Engineer: The target is the bacterial UPF0235 protein H7K38_20030: MADIVVVTVKPGSRKGPLVETGPDGELTIYVREPAVDGKANAAVTRLLADHLGLPKSRVALVSGATSRQKRFRVT

The starting binder is a nanobody, numbered sequentially along its chain: EVQLVESGGGVVQPGGSLRLSCAASGFIFKIYAMYWYRQAAGIERELIARIASGGRTRYVDSVKGRFTISRDNSENTMYLQMNSLRAEDTGLYYCAKQKAPGTSSDDVDIWGQGTLVTVSS

A model of the two together, with the target as the first chain:
Amino acid sequence: MADIVVVTVKPGSRKGPLVETGPDGELTIYVREPAVDGKANAAVTRLLADHLGLPKSRVALVSGATSRQKRFRVT
Amino acid sequence: EVQLVESGGGVVQPGGSLRLSCAASGFIFKIYAMYWYRQAAGIERELIARIASGGRTRYVDSVKGRFTISRDNSENTMYLQMNSLRAEDTGLYYCAKQKAPGTSSDDVDIWGQGTLVTVSS
Repeated sequence: MADIVVVTVKPGSRKGPLVETGPDGELTIYVREPAVDGKANAAVTRLLADHLGLPKSRVALVSGATSRQKRFRVT
Repeated sequence: EVQLVESGGGVVQPGGSLRLSCAASGFIFKIYAMYWYRQAAGIERELIARIASGGRTRYVDSVKGRFTISRDNSENTMYLQMNSLRAEDTGLYYCAKQKAPGTSSDDVDIWGQGTLVTVSS
């Protein structure tokens, strides 16, 4: 079964690496990596997988590659 | 497969209490908001309580102060403690799962079968 998980990404952030869950369930992922050449996307994928307790191979970006709001498939 | 199984319904007197459980399986429970809905005869199913993955709870006014939603992520179970029950609380109670985790959206995609609560003398 595949779930779609939505996250808001803050690239180039000194707060990173950090996954925050807001009181209403919003996920925000802070990464130090800049929004350049997919570096932030790779870091976000790793942090989301760690947060879910899953290997990276089960987490894939499916939309929002150039957007702060990203959607990930989790298998 | 994703499953939600409600239990704990029954017949109680006005003013009584019941505790409903929703056992969840087949998904990463802890990252999803979870919901209780109820349906009385002849009316549409209504949302009555919500618990976010982040812990914030919300209730409709008609149950606020009487019902408490909670969750135990280690047991993949959500609960509804219902106190000071009234005749108008009679209905079929459903748990439901958030469609899009990571958001504050209340769109749901999976429902349980429901558990019947009857408040009557």

How does it sit on the target?

Analyst: All structures and outcomes here are computed predictions, not measurements. In CDR3, P101 and G102 form backbone hydrogen bonds with target V6 and L27, while P101, T103 and S104 rest against target V5, V6 and E26. CDR2 surrounds the target's loop residue D24 with R50, A52, R56 and R58. In CDR1, Y32 hydrogen-bonds to target D3, and I31 lies against target L52.

Engineer: How does the R50N and P101L variant bind compared with the start?

Analyst: It is predicted to bind far more weakly, so the start remains the template. The substitutions replace an arginine bonded to the backbone of target D24 and a proline lying against target V5. No reliable pose emerges to show which change matters.

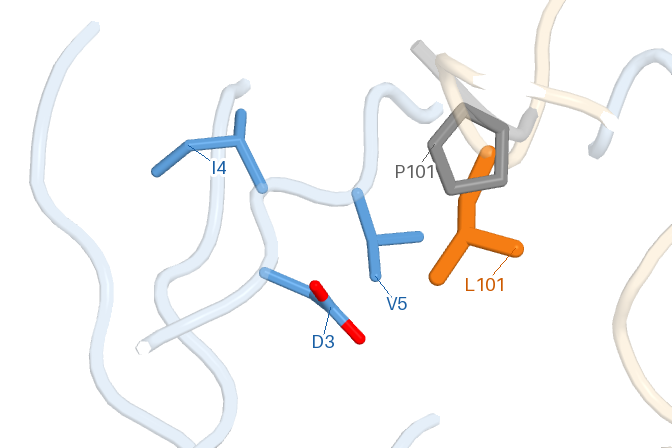
P101L near target D3, I4 and V5, with the old side chain gray, the new one orange and target residues blue. Throughout, dashed lines are the polar contacts of just the one model drawn; some don't hold up in repeat predictions, and the text doesn't count them.

Engineer: Are S53Q and P101F harmful or helpful to the complex?

Analyst: Harmful, by prediction, and neither is kept. S53 in CDR2 only grazes target T21 and G25, whereas P101 sits directly on a target strand. Phenylalanine may be too bulky there, but the variant's placement is too uncertain to tell.

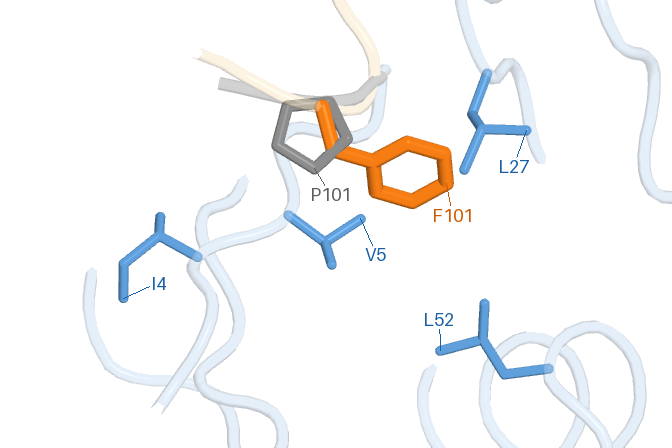
P101F with target I4, V5, L27 and L52.

Engineer: After K30R and P101A, how well does the nanobody bind?

Analyst: Much better in the predictions, and this becomes the template. In CDR1, K30 only brushes target H51, but R30 hydrogen-bonds to the backbone of target H51 and L52. A101 keeps proline's contacts and adds a backbone bond to target I4. Alanine has the amide hydrogen that proline lacks, which plausibly improves strand pairing, though either substitution could supply the gain.

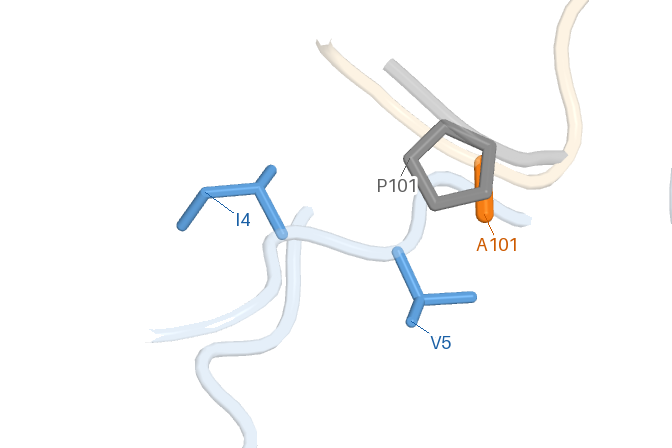
P101A beside target I4 and V5.

Engineer: How does the Y32K and A52N variant compare with that template?

Analyst: Its modelled binding is far weaker, so it is dropped. K32 trades tyrosine's packing and hydrogen bond with target D3 for a salt bridge, and N52 adds a bond to the backbone of target P23. However, binder R56 loses its packing against P23, and binder D109 approaches target D3, where like charges may repel.

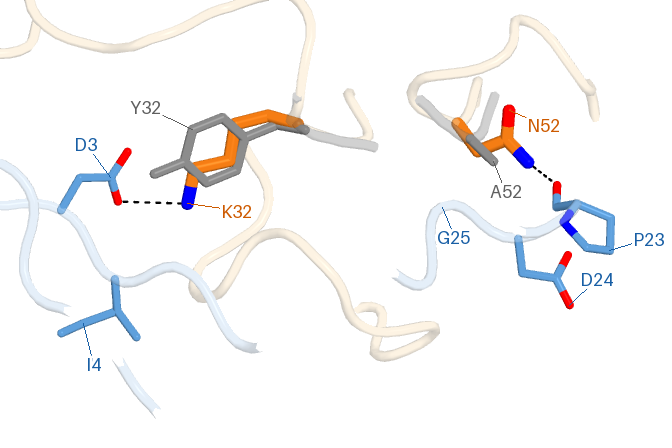
A52N and Y32K with target D3, P23 and D24.

Engineer: Do Y32H and A52K help or harm?

Analyst: Neither; the prediction is roughly neutral, and the template stands. Histidine preserves the hydrogen bond to target D3 without tyrosine's packing. K52 lies against target D24 as alanine does, forming no salt bridge despite its charge.

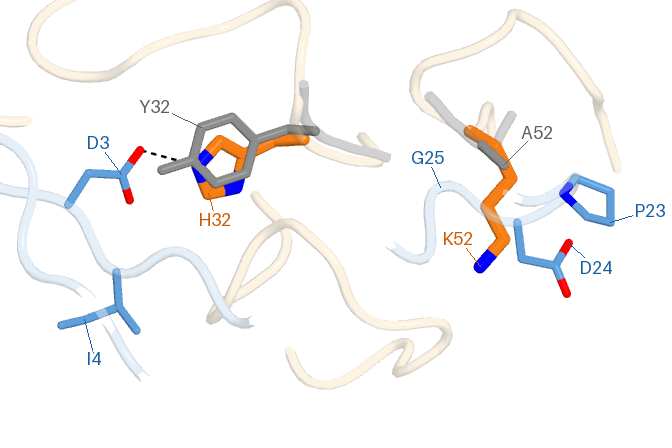
Y32H and A52K with target D3, P23 and D24.

Engineer: How well does it bind with F27S and G54T?

Analyst: Far better, as computed, and both substitutions enter the template. In CDR2, G54 only skims the target loop, while T54 packs against target P23 and hydrogen-bonds to its backbone, suiting a side chain with both a methyl and a hydroxyl. S27, like phenylalanine, hardly meets target D3. Nearby, though, I28 gains a backbone hydrogen bond to D3 and Y32 bonds to the backbone of target I4, while I31 loses its packing on target L52. CDR1 may be settling differently, so threonine cannot take sole credit.

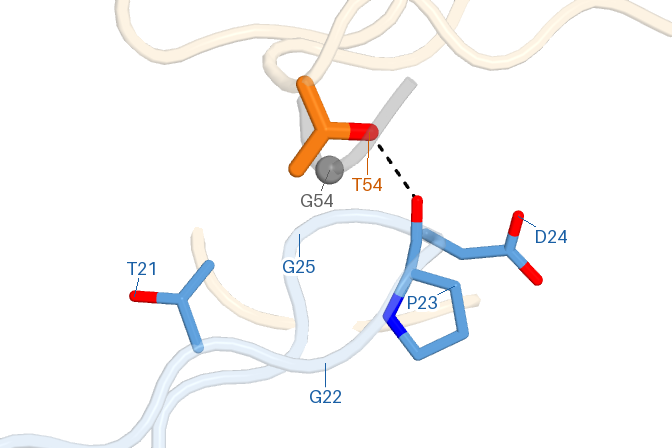
G54T beside target residues T21 to G25.

Engineer: Describe binding for the I28N and A52Y variant.

Analyst: It is predicted to be weaker than the template, which stays. N28 still engages target D3 but gives up isoleucine's hydrophobic contact with target V74. Y52 remains against target D24, yet the template's salt bridge from R50 to D24 disappears, as does the bond from Y32 to target I4. Any of these losses could contribute.

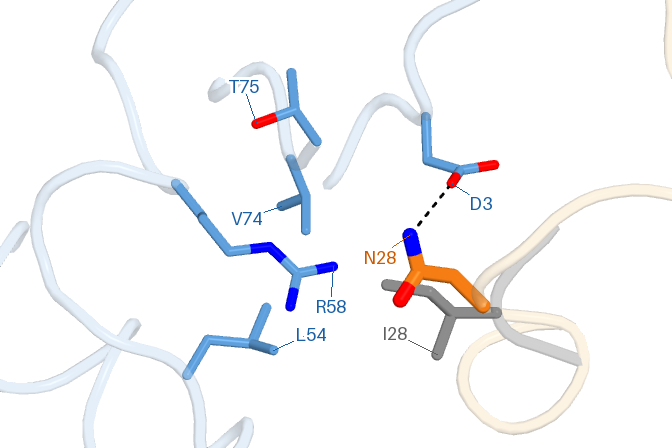
I28N with target D3, L54, R58 and V74.

Engineer: Is R30L with K99R helpful or harmful?

Analyst: Harmful in the model, so it is set aside. Leucine's side chain cannot replace arginine's hydrogen bond to the backbone of target L52, and it finds no lasting contact. The bonds from I28 to target D3 and Y32 to target I4 also go. Position 99 in CDR3 scarcely reaches target I4 either way, suggesting that the cost lies in CDR1.

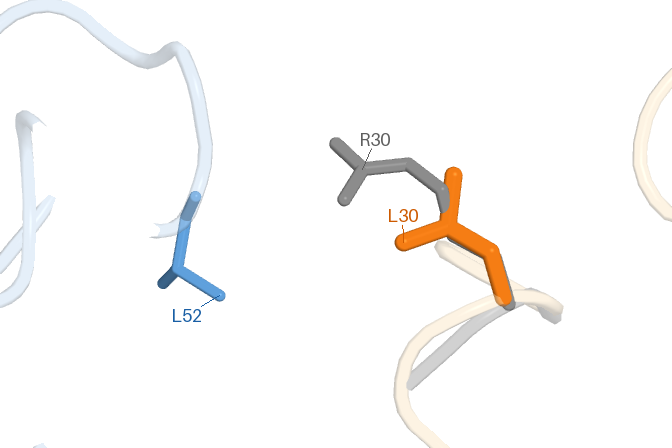
R30L beside target L52.

Engineer: After R30Y and A52W, how good is binding?

Analyst: It is expected to be much poorer, and the template holds. Y30 retains the bond to the backbone of target L52, and W52 still meets target D24. The damage may be indirect, since R50 loses its salt bridge to target D24 and Y32 its bond to target I4.

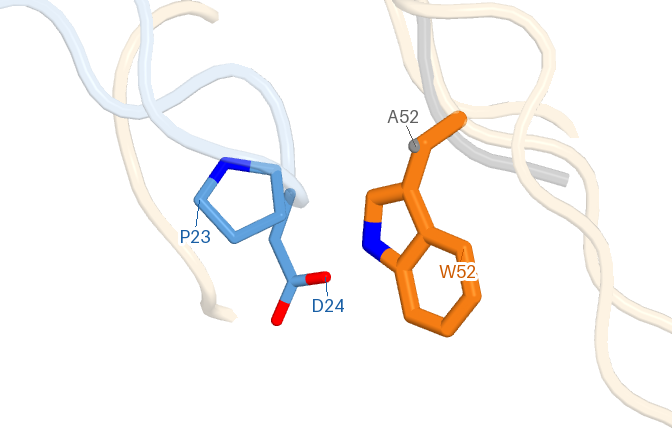
A52W beside target P23 and D24.

Engineer: How does the A52T and S104P variant compare?

Analyst: It binds far more weakly in the predictions and is not kept. Both positions hold their contacts, with target D24 and E26 respectively. Elsewhere, I28 stops packing against target D3, R56 comes off target P23, and Y32 loses its bond to target I4. Proline's constrained backbone or threonine's branching might shift the whole fit.

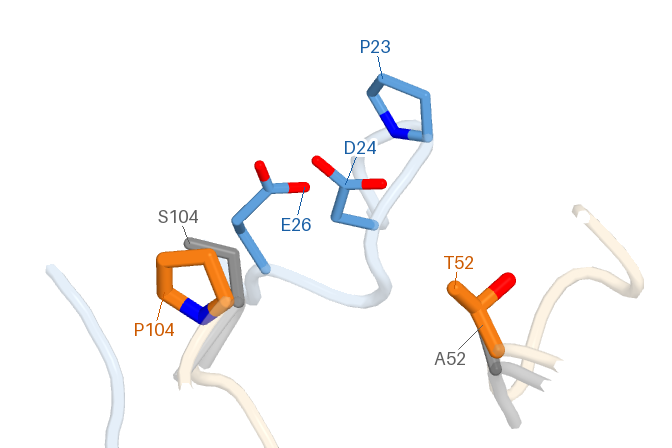
A52T and S104P with target P23, D24 and E26.

Engineer: Do A52L and T103R harm or help the complex?

Analyst: The computed effect is very harmful, leaving the template unchanged. The new leucine touches target G25 as well as D24, R103 lies on target V6 as threonine does, and I31 regains target L52. But T54 no longer packs against target P23, and Y32 loses target I4. The added contacts apparently fail to compensate.

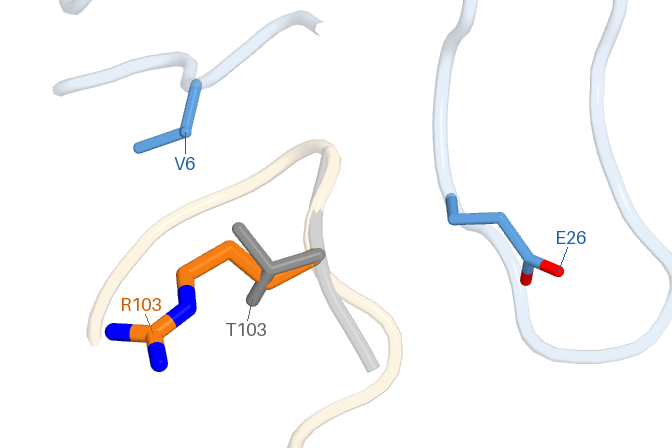
T103R with target V6 and E26.

Engineer: How well does it bind after R50Y and I110F?

Analyst: About as well as before, by prediction, so the template is retained. Y50 replaces the salt bridge to target D24 with a hydrogen bond, suggesting that a neutral donor can serve here. Position 110 in CDR3 has no stable target contact with either side chain.

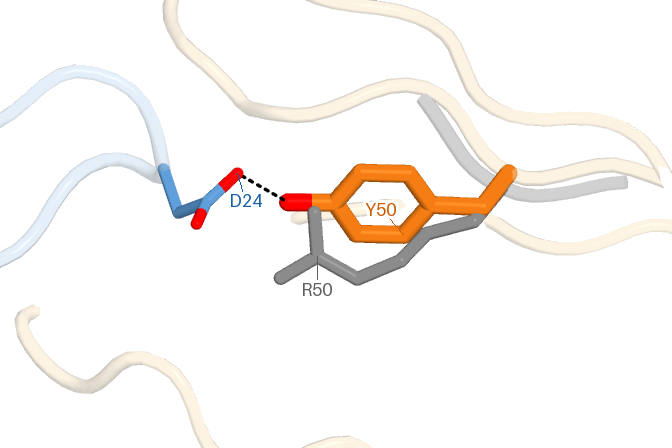
R50Y beside target D24.

Engineer: Describe how the I31L and G102W variant binds.

Analyst: More weakly than the template in the model, and it is dropped. L31 makes fuller contact than isoleucine, against target D3 and V5. W102 spreads across a largely hydrophobic target patch including V5, V7, L27, L48 and L52. Yet glycine's backbone bond to target L27 vanishes, along with S104's packing on target E26 and Y32's bond to target I4. Backbone pairing may be worth more here than the extra burial.

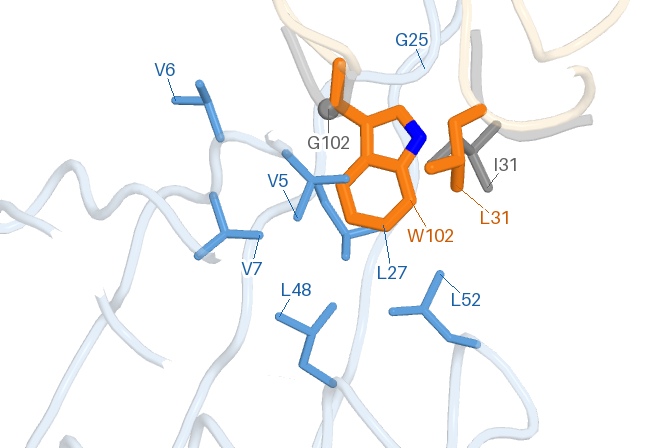
G102W and I31L with target V5, V7, L27, L48 and L52.

Engineer: Are A52K and R56K helpful or harmful?

Analyst: They are predicted to be harmful, and neither carries forward. K52 stays against target D24, and K56 keeps the salt bridge to it but lacks arginine's packing on target P23. R50 loses its own bridge. CDR1 gains contacts with target H51, L52 and R58 while shedding I28's bond to target D3 and Y32's to target I4. A52K is tolerated alongside Y32H, which points toward R56K, although that comparison uses an earlier template.

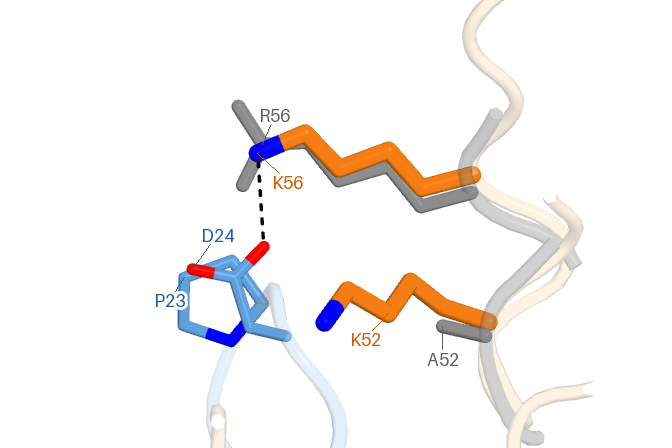
R56K and A52K beside target P23 and D24.

Engineer: After A101N and T103Y, how well does it bind?

Analyst: Far less well, as modelled, so the template stays. A101 pairs with the backbone of target I4 and V6, and T103 rests on V6. Larger side chains could crowd that close approach, but there is no dependable pose to confirm it.

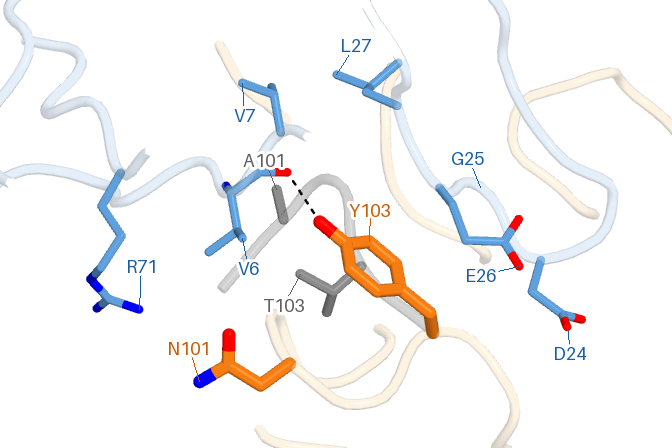
T103Y and A101N with target V6, V7, E26 and L27.

Engineer: How does the T54N and A100P variant compare with the template?

Analyst: Its predicted binding is much weaker, and it is discarded. It replaces the threonine that holds target P23 and puts proline at a CDR3 position that lightly touches target I4 and V6. Proline might distort the pairing of neighbouring A101, but the complex cannot be placed with confidence.

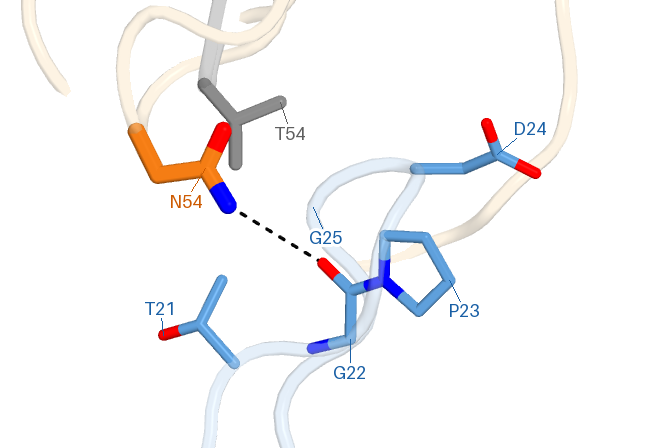
T54N beside target residues T21 to G25.

Engineer: Is S53K with A100G harmful or helpful?

Analyst: Harmful, according to the prediction, and it is not adopted. K53 packs against target G25, which serine only grazes, while G100 loses alanine's faint contact with target V6. These small contact changes do not explain the decline.

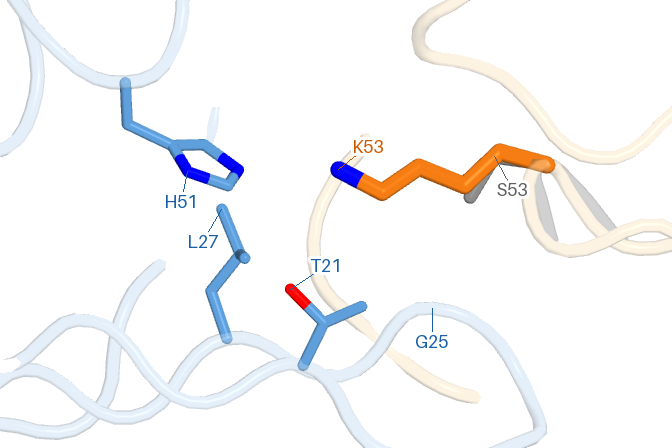
S53K with target T21, G25, L27 and H51.

Engineer: How well does it bind with G102Q and S104Y?

Analyst: It is expected to bind far less well, and the template remains. Q102 keeps the backbone bond to target L27 and adds packing against target V5 and L27. Y104 adds a hydrogen bond to target E26. Only Y32's bond to target I4 is lost, so the contacts hardly account for so large a drop.

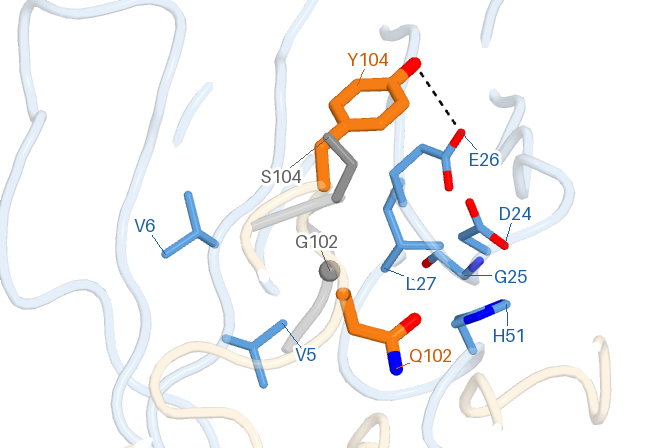
G102Q and S104Y with target V5, E26 and L27.

Engineer: Which design is best overall?

Analyst: The one carrying F27S, K30R, G54T and P101A. It is predicted to bind far better than the start, with a confidently modelled interface: EVQLVESGGGVVQPGGSLRLSCAASGSIFRIYAMYWYRQAAGIERELIARIASTGRTRYVDSVKGRFTISRDNSENTMYLQMNSLRAEDTGLYYCAKQKAAGTSSDDVDIWGQGTLVTVSS

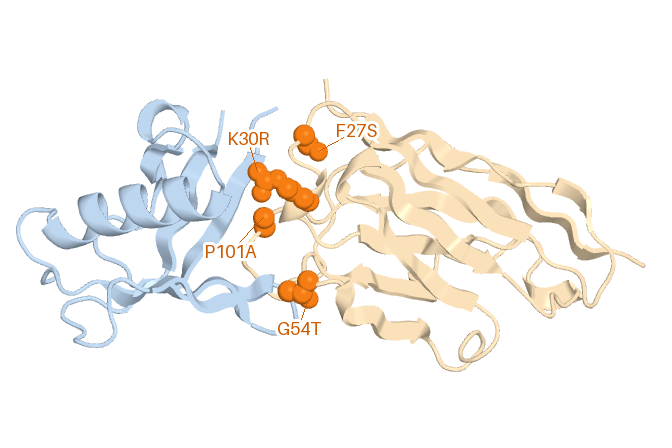
The whole final complex, with the target pale blue, the binder pale orange and side chains that differ from the start as orange spheres.

Engineer: What does this target want from a binder?

Analyst: The predictions favor a CDR3 that pairs its backbone with the target's strands through small residues: A101 against target I4 and V6, and G102 against target L27. Compact T103 and S104 follow, resting on target V6 and E26.

In CDR2, they favor positive charges or hydrogen-bond donors around target D24, with T54 and R56 also packing against target P23. Position 50 appears to accept arginine or tyrosine. Alanine is the safest choice at binder position 52, where no variant with a replacement improves and only one, with lysine, breaks even.

In CDR1, they favor hydrophobic I28 against target V74, R30 bonding to the backbone of the target helix at L52, and Y32 engaging both target D3 and I4. That bond to I4 disappears in many of the poorer variants.

Because the substitutions come in pairs, these single-position preferences are inferences. On that evidence, avoid bulky side chains from 101 to 104, proline in or just before that stretch, and extra packing that comes at the cost of hydrogen bonds to the target's backbone.